Q: The target is bacterial HigA, the antitoxin to HigB: MGAKALGVSRQALNNIVNGKAGISPEMAIRLSKAFGSTPETWLRLQMAYDLALARQHEGSILVARVTAQSCDNGISS

The starting minibinder is: DSEIEKKFKQLSPEEQKEFIELMNEAMSIVKRVGSPLLIYLYRMAKPALPAMPPSEWLEMLRDLVKAFKRYEELEKAAQ

The predicted pose of the binder on its target:
């Protein structure tokens, strides 16, 4: 039922529900047309989910805050 | 003490009540319908919410529940 309602193959739907693919902009539009809401709802969900997964290892992502001094091309005299 | 609890406390009492009601309603529909698509969307939403500002939680959950209800309506009509 779900694949037919979205106008996609069963394989395409299975790739999403099994985590092999995320919600693309095209799929977000299909979801909004089939079930309501807006494509932006589905894309925000995907973005927040991706961010949540990345945050699980945020402590190993070592990057310093960029400042005006850190962006300077040289040492001032 | 989790990030979810801290962000939840930023909501007004009315917003907290609505958040709980929406989360419970989404879970109820998923259990009732059992669709792999709805299960996936619900599982995606739970970890996504703490990664969002609390100001966006209710809008997201209202849209999610609306879509779940529409899915259920279509599935009943197809029976």
């Amino acid at each position: 039922m779900g694949a037919k309602a979205l106008g996609v193959s069963r394989q395409a739907l299975n790739n999403i529900v099994n985590g092999k693919a995320g919600i693309s902009p095209e799929m977000a539009i299909r979801l909004s047309k089939a079930f309501g809401s807006t494509p932006e709802t589905w894309l925000r969900l995907q973005m927040a989910y991706d961010l949540a997964l990345a945050r699980q290892h945020e402590g190993s992502i070592l990057v310093a805050r960029v400042t005006a001094q850190s962006c300077d091309n040289g040492i001032s005299s | 003490d989790s990030e979810i609890e801290k962000k939840f406390k930023q909501l007004s009492p009315e917003e907290q009540k609505e958040f709980i009601e929406l989360m419970n309603e989404a879970m109820s529909i998923v259990k009732r319908v059992g669709s792999p698509l709805l299960i996936y969307l619900y599982r995606m939403a739970k970890p996504a919410l703490p990664a969002m500002p609390p100001s966006e939680w209710l809008e997201m959950l209202r849209d999610l529940v609306k879509a779940f209800k529409r899915y259920e309506e279509l599935e009943k009509a197809a029976q």

A: All structures and binding changes here are computed predictions, with no measurement to confirm them.

Q: How does the L41K+M44W+Y71L variant bind compared with the starting design?

A: Far more weakly, by prediction. Originally, binder Leu41 rests on target Trp42, Met44 on target Ile23, Leu45, Gln46 and Tyr49, and Tyr71 on target Met1, Gly2 and Phe35. The variant cannot be placed reliably, though a charge beside Trp42 or crowding at 44 may hurt.

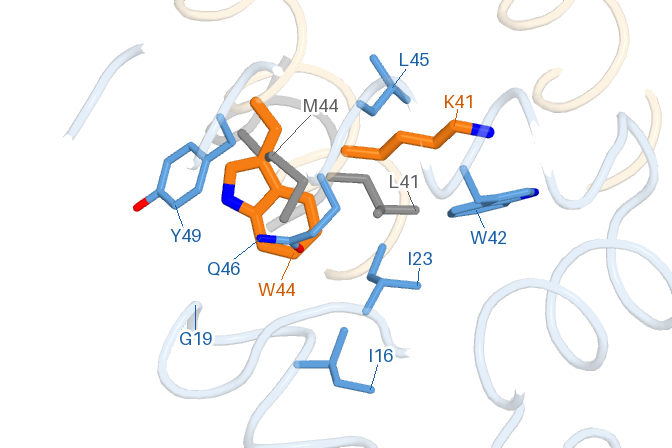
M44W and L41K are shown near target Ile23, Trp42 and Tyr49, with old side chains gray, new ones orange and target residues blue. These views use one predicted model apiece and draw its polar contacts as dashes; the discussion ignores those that don't recur across predictions.

Q: Would A48G+A51V+D63H make binding worse or better?

A: Neither, as modelled. Binder Gly48 only grazes target Ala48 and Tyr49, where alanine packed, while Val51 keeps its predecessor's partners. Binder His63 hydrogen-bonds to target Ser37 but loses aspartate's bond to Thr41. The start remains the running best.

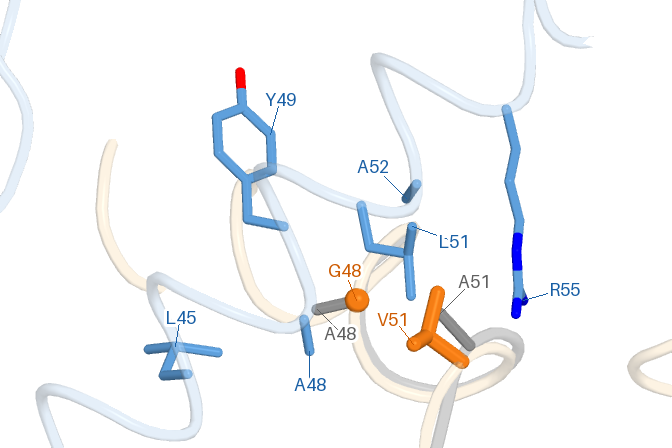
A51V and A48G face target Ala48, Tyr49, Leu51 and Ala52.

Q: Does A48S+E56V+Y71F make it a weaker binder?

A: No, predicted binding is about unchanged. Binder Ser48 loses target Tyr49 and Phe71 loses target Met1, while Val56 leans on target Arg44, which glutamate only brushed. None is carried forward.

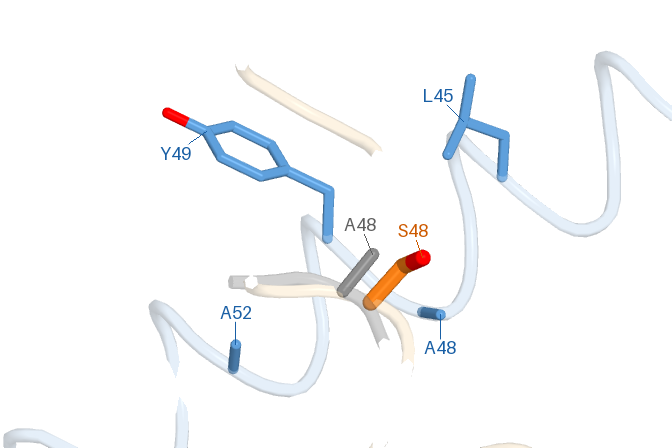
A48S is shown beside target Ala48 and Tyr49.

Q: What is the effect of Y40F+E56T+E75F?

A: Neutral, by prediction, so the start stays. Binder Phe40 covers target Ile16 and Val17 as tyrosine did, suggesting the hydroxyl is dispensable. Binder Phe75 still meets target Met1, and Thr56 has no lasting partner.

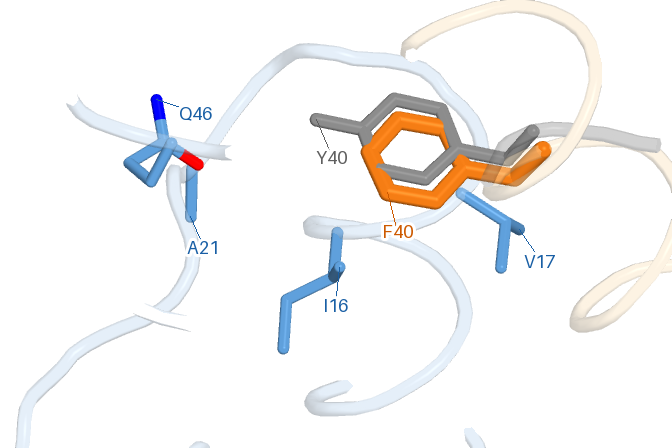
Y40F sits by target Ile16 and Val17.

Q: Does M44A+A67F+Y71N bind more tightly or more loosely than the running best?

A: Far more loosely, as computed, with no dependable bound structure. Alanine probably cannot fill the space binder Met44 occupied, and phenylalanine may not fit where binder Ala67 met target Phe35 and Trp42.

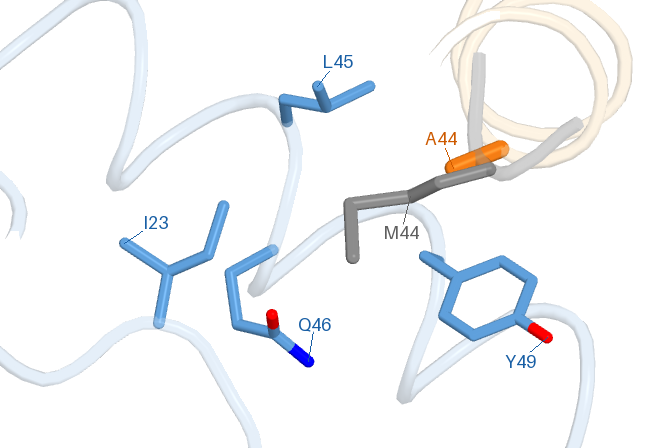
M44A lies among target Ile23, Leu45, Gln46 and Tyr49.

Q: Does A48V+A67Y+Y71W show enhanced affinity?

A: No, predicted affinity is greatly diminished. All three side chains grow, and two replace alanines already touching the target. Crowding is plausible, but the placement is too uncertain to confirm it.

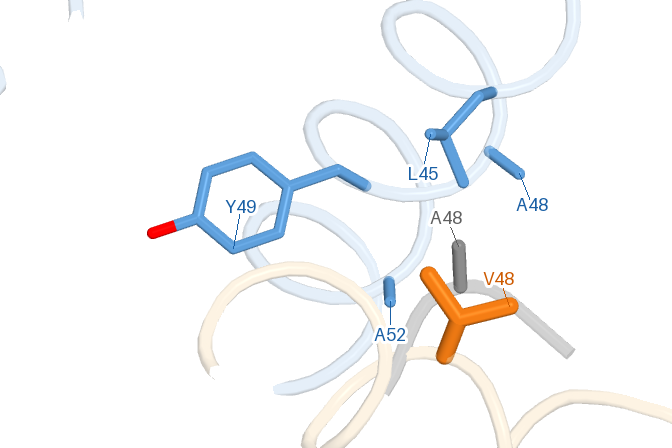
A48V faces target Leu45, Ala48 and Tyr49.

Q: How does A48N+K66R+Y71S compare with the running best?

A: It is predicted to bind far more weakly, and its contacts cannot be trusted. Binder Lys66 only skimmed the target, so likelier causes are a larger polar group facing target Ala48 or removal of the ring against target Phe35.

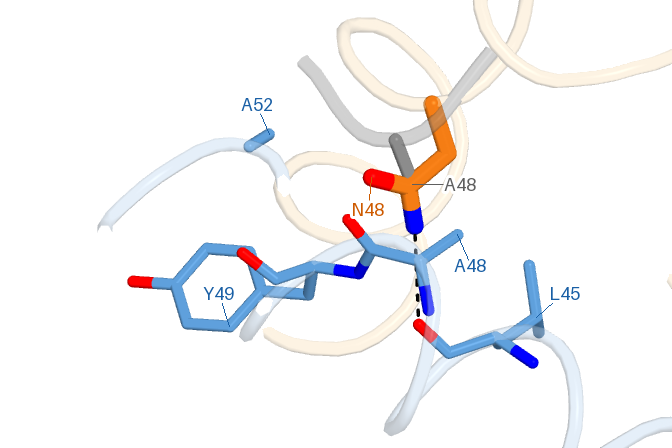
A48N appears with target Ala48, Tyr49 and Ala52.

Q: Would M44K+P47I+D63E make binding worse or better?

A: Better, by prediction, and this becomes the running best. Binder Lys44 keeps methionine's packing against target Ile23, Leu45 and Tyr49 and adds a hydrogen bond to Gln46. Its slender hydrocarbon stem and charged tip seem suited to that mixed surface. Binder Ile47 meets target Tyr49 as proline did, and Glu63 hydrogen-bonds to target Ser37 but no longer Thr41. No substitution can be credited alone.

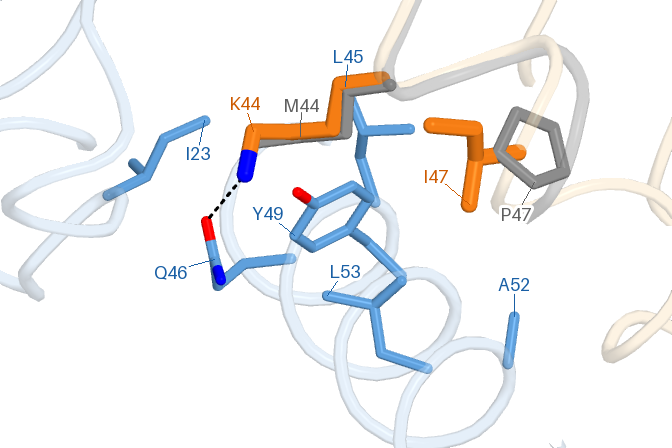
M44K and P47I are shown with target Ile23, Leu45, Gln46 and Tyr49.

Q: Does K44W+E56Y+E75Y weaken this new binder?

A: Yes, predicted binding is far weaker, with no reliable arrangement. A rigid tryptophan may not fit where binder Lys44 reached target Gln46, though the tyrosines could contribute.

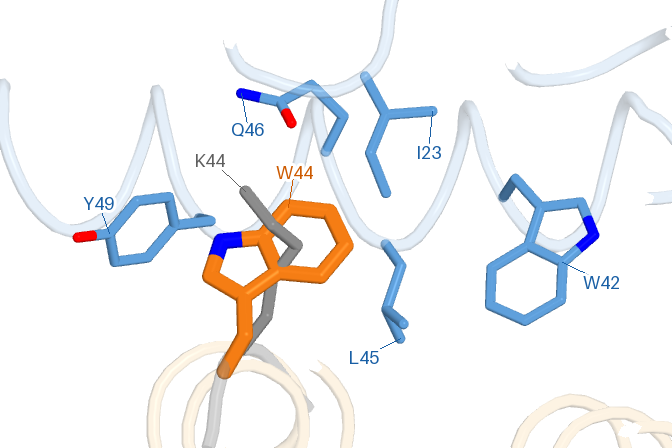
K44W sits among target Ile23, Leu45, Gln46 and Tyr49.

Q: What is the effect of P36I+Y40V+K44F?

A: Strongly negative, as modelled. Binder Ile36 meets target Val17 more fully than proline did, but Val40 loses target Ile16. Binder Phe44 gives up target Ile23 and the hydrogen bond to Gln46, again suggesting that rings suit this position poorly.

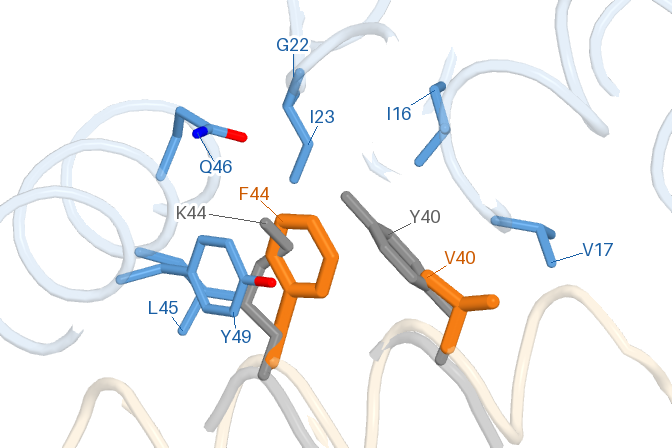
K44F and Y40V appear with target Ile16, Val17, Ile23 and Gln46.

Q: Does Y40V+E63T+A67I bind more tightly or more loosely?

A: Much more loosely, by prediction. Binder Val40 again loses target Ile16, and Thr63 loses the hydrogen bond to target Ser37. Binder Ile67 adds contact with Ser37, yet binder Leu37 and Lys44 lose packing, as though bulk at 67 props the surfaces apart.

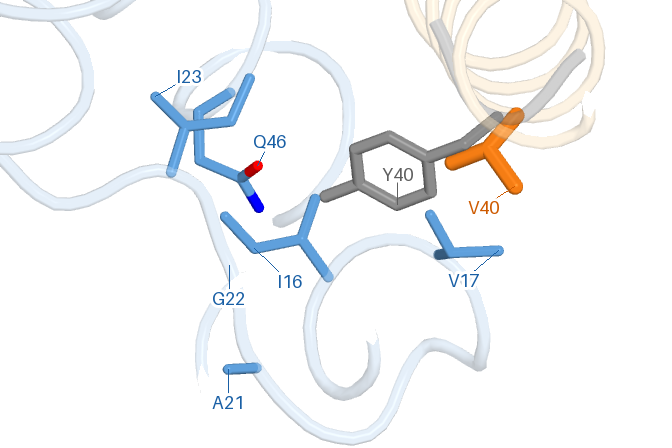
Y40V is shown near target Ile16, Val17 and Ile23.

Q: Does Y40W+L41M+Y71W show enhanced affinity over the running best?

A: No, computed affinity is diminished. Binder Trp40 adds target Ile23 and a hydrogen bond to the Ile16 backbone, Met41 adds target Phe35, and Trp71 adds target Gly2 and Ala5. Binder Leu37 loses target Val17, but the contacts do not readily explain the decline.

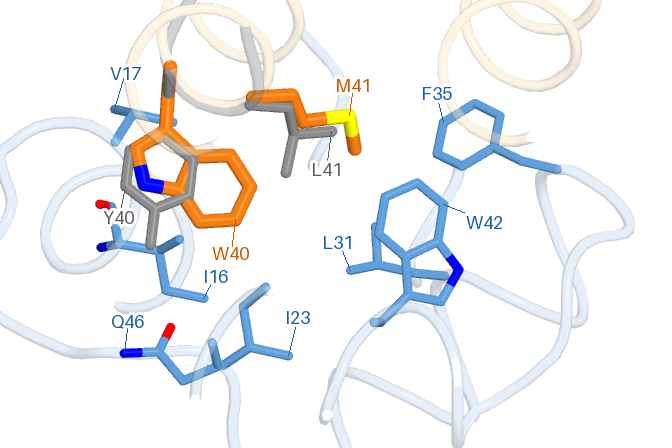
Y40W and L41M face target Ile16, Ile23, Phe35 and Trp42.

Q: How does L37M+A48L+Y71P bind by comparison?

A: Far more weakly, by prediction, and no convincing complex emerges. Binder Leu37 had touched target Val17 and Phe35. Leucine may overfill position 48, while proline removes the aromatic ring at 71 and may distort the binder's fourth helix.

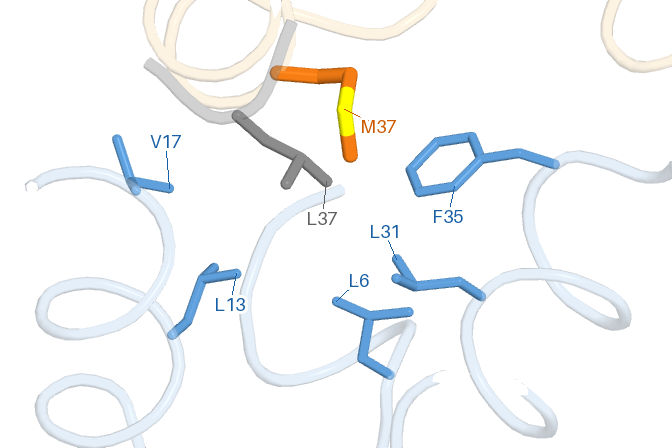
L37M lies near target Leu13, Val17 and Phe35.

Q: Would Y40A+M60F+A67S make binding worse or better?

A: Better, as modelled, and all three join the running best. Binder Phe60 keeps target Leu45 and adds Thr41. Binder Ser67 stays against target Phe35 and Trp42 while hydrogen-bonding to Ser37 and the Gly36 backbone, so a small hydroxyl group seems well matched there. Binder Ala40 keeps only target Val17, just as valine did, so losing target Ile16 cannot by itself explain the Y40V results.

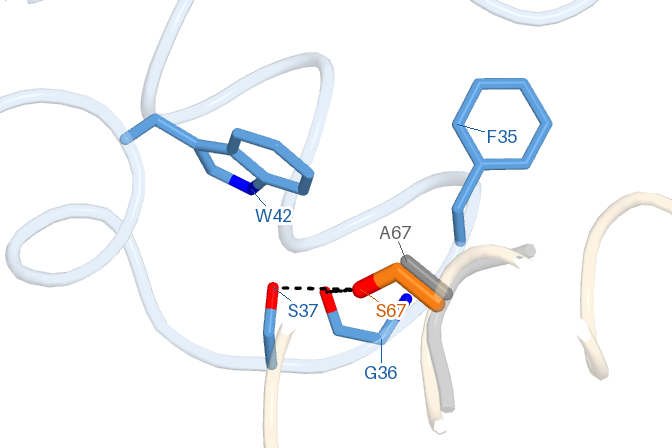
A67S is shown with target Phe35, Gly36, Ser37 and Trp42.

Q: Does D1S+L58V+K69R make it a weaker binder?

A: No, it is predicted to be stronger and becomes the running best. None of these positions holds steady contact with the target, before or after. Binder Pro36 now settles against target Val17, hinting at an indirect shift, but the cause is unclear.

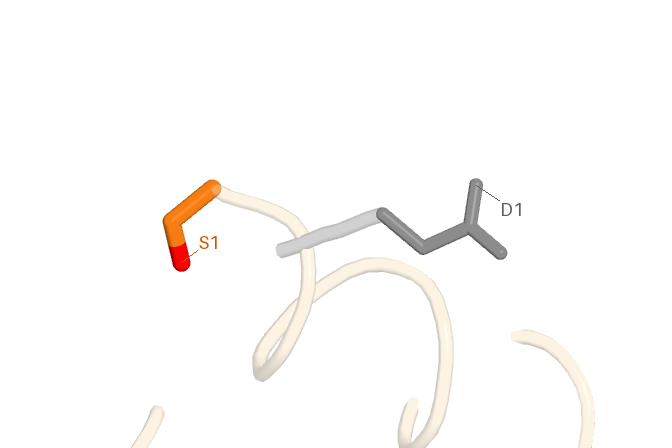
D1S is shown with the old binder laid onto the new pose and no target residue close enough to draw.

Q: What is the effect of L41E+A45I+E56D?

A: Negative, by prediction. Binder Glu41 puts a charge against nonpolar target Ile23 and Trp42, which is probably costly. Binder Ile45, like alanine, hardly reaches target Leu45. The shorter Asp56 loses the salt bridge to target Arg44, although binder Glu59 takes it over, and binder Ser67 loses its hydrogen bond to target Ser37.

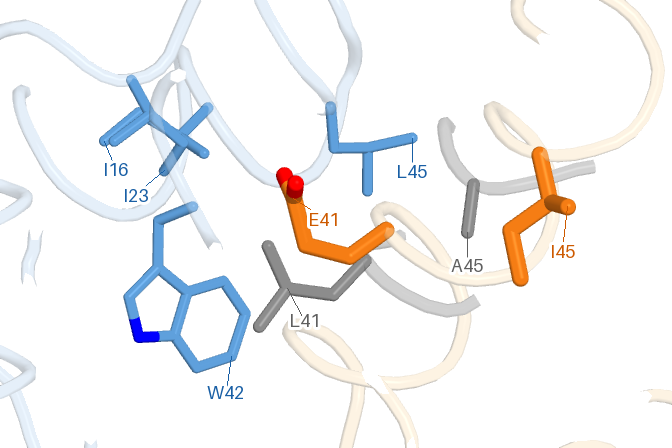
L41E and A45I appear with target Ile23, Trp42 and Leu45.

Q: Does P36Q+L41P+L64M bind more tightly or more loosely?

A: Far more loosely, as computed. Binder Gln36 retains target Val17, but where both leucines pressed on target Trp42, Pro41 only grazes it and Met64 lets go. Proline may also disrupt the binder's third helix.

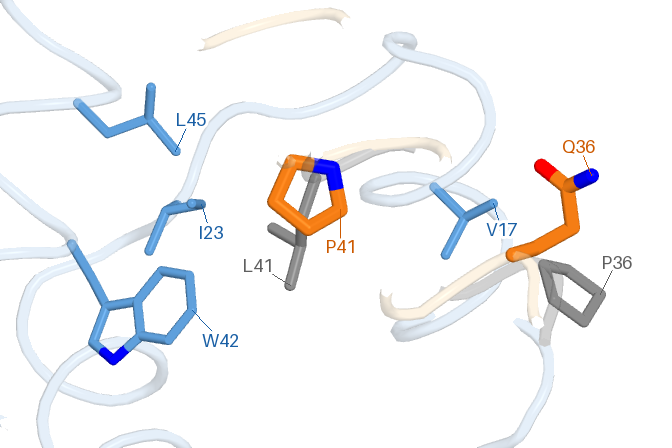
L41P and P36Q are shown near target Val17, Trp42 and Leu45.

Q: Which design is best overall?

A: The one carrying D1S+Y40A+M44K+P47I+L58V+M60F+D63E+A67S+K69R. It is predicted to bind far better than the start, with a confidently modelled interface: SSEIEKKFKQLSPEEQKEFIELMNEAMSIVKRVGSPLLIALYRKAKIALPAMPPSEWVEFLRELVKSFRRYEELEKAAQ

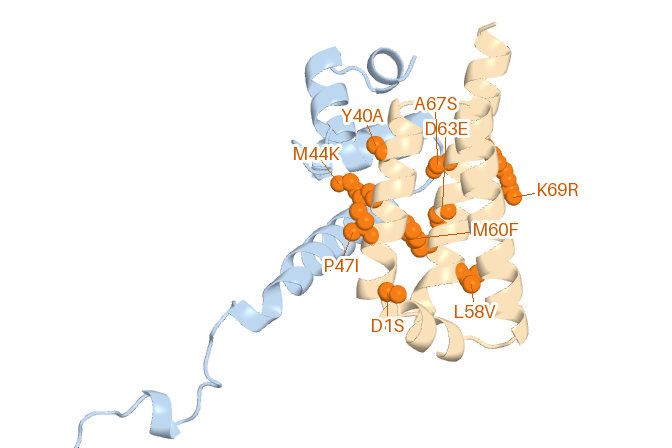
The whole final complex shows the target in pale blue and the binder in pale orange, with side chains that differ from the start as orange spheres.

Q: What does this target want from a binder?

A: The predictions favor a nonpolar core with polar contacts alongside it, carried by the binder's third and fourth helices. Because substitutions come in groups, each preference is an inference.

Keep binder Leu41 and Leu64 on target Trp42, and tyrosine or phenylalanine at 71 against target Phe35. Phenylalanine suits position 60, over target Thr41 and Leu45. Position 44 favors a long, flexible chain, particularly lysine reaching target Gln46, with binder Ile47 on target Tyr49. Keep 48 and 67 small, with serine at 67 offering hydrogen bonds around target Ser37. Binder Glu56 can pair with target Arg44, and alanine suffices at 40.

The predictions disfavor charge or proline at 41, rings or alanine at 44, bulk at 48 or 67, and tryptophan or nonaromatic residues at 71. Valine and tryptophan at 40 also appear only in variants predicted to bind more weakly.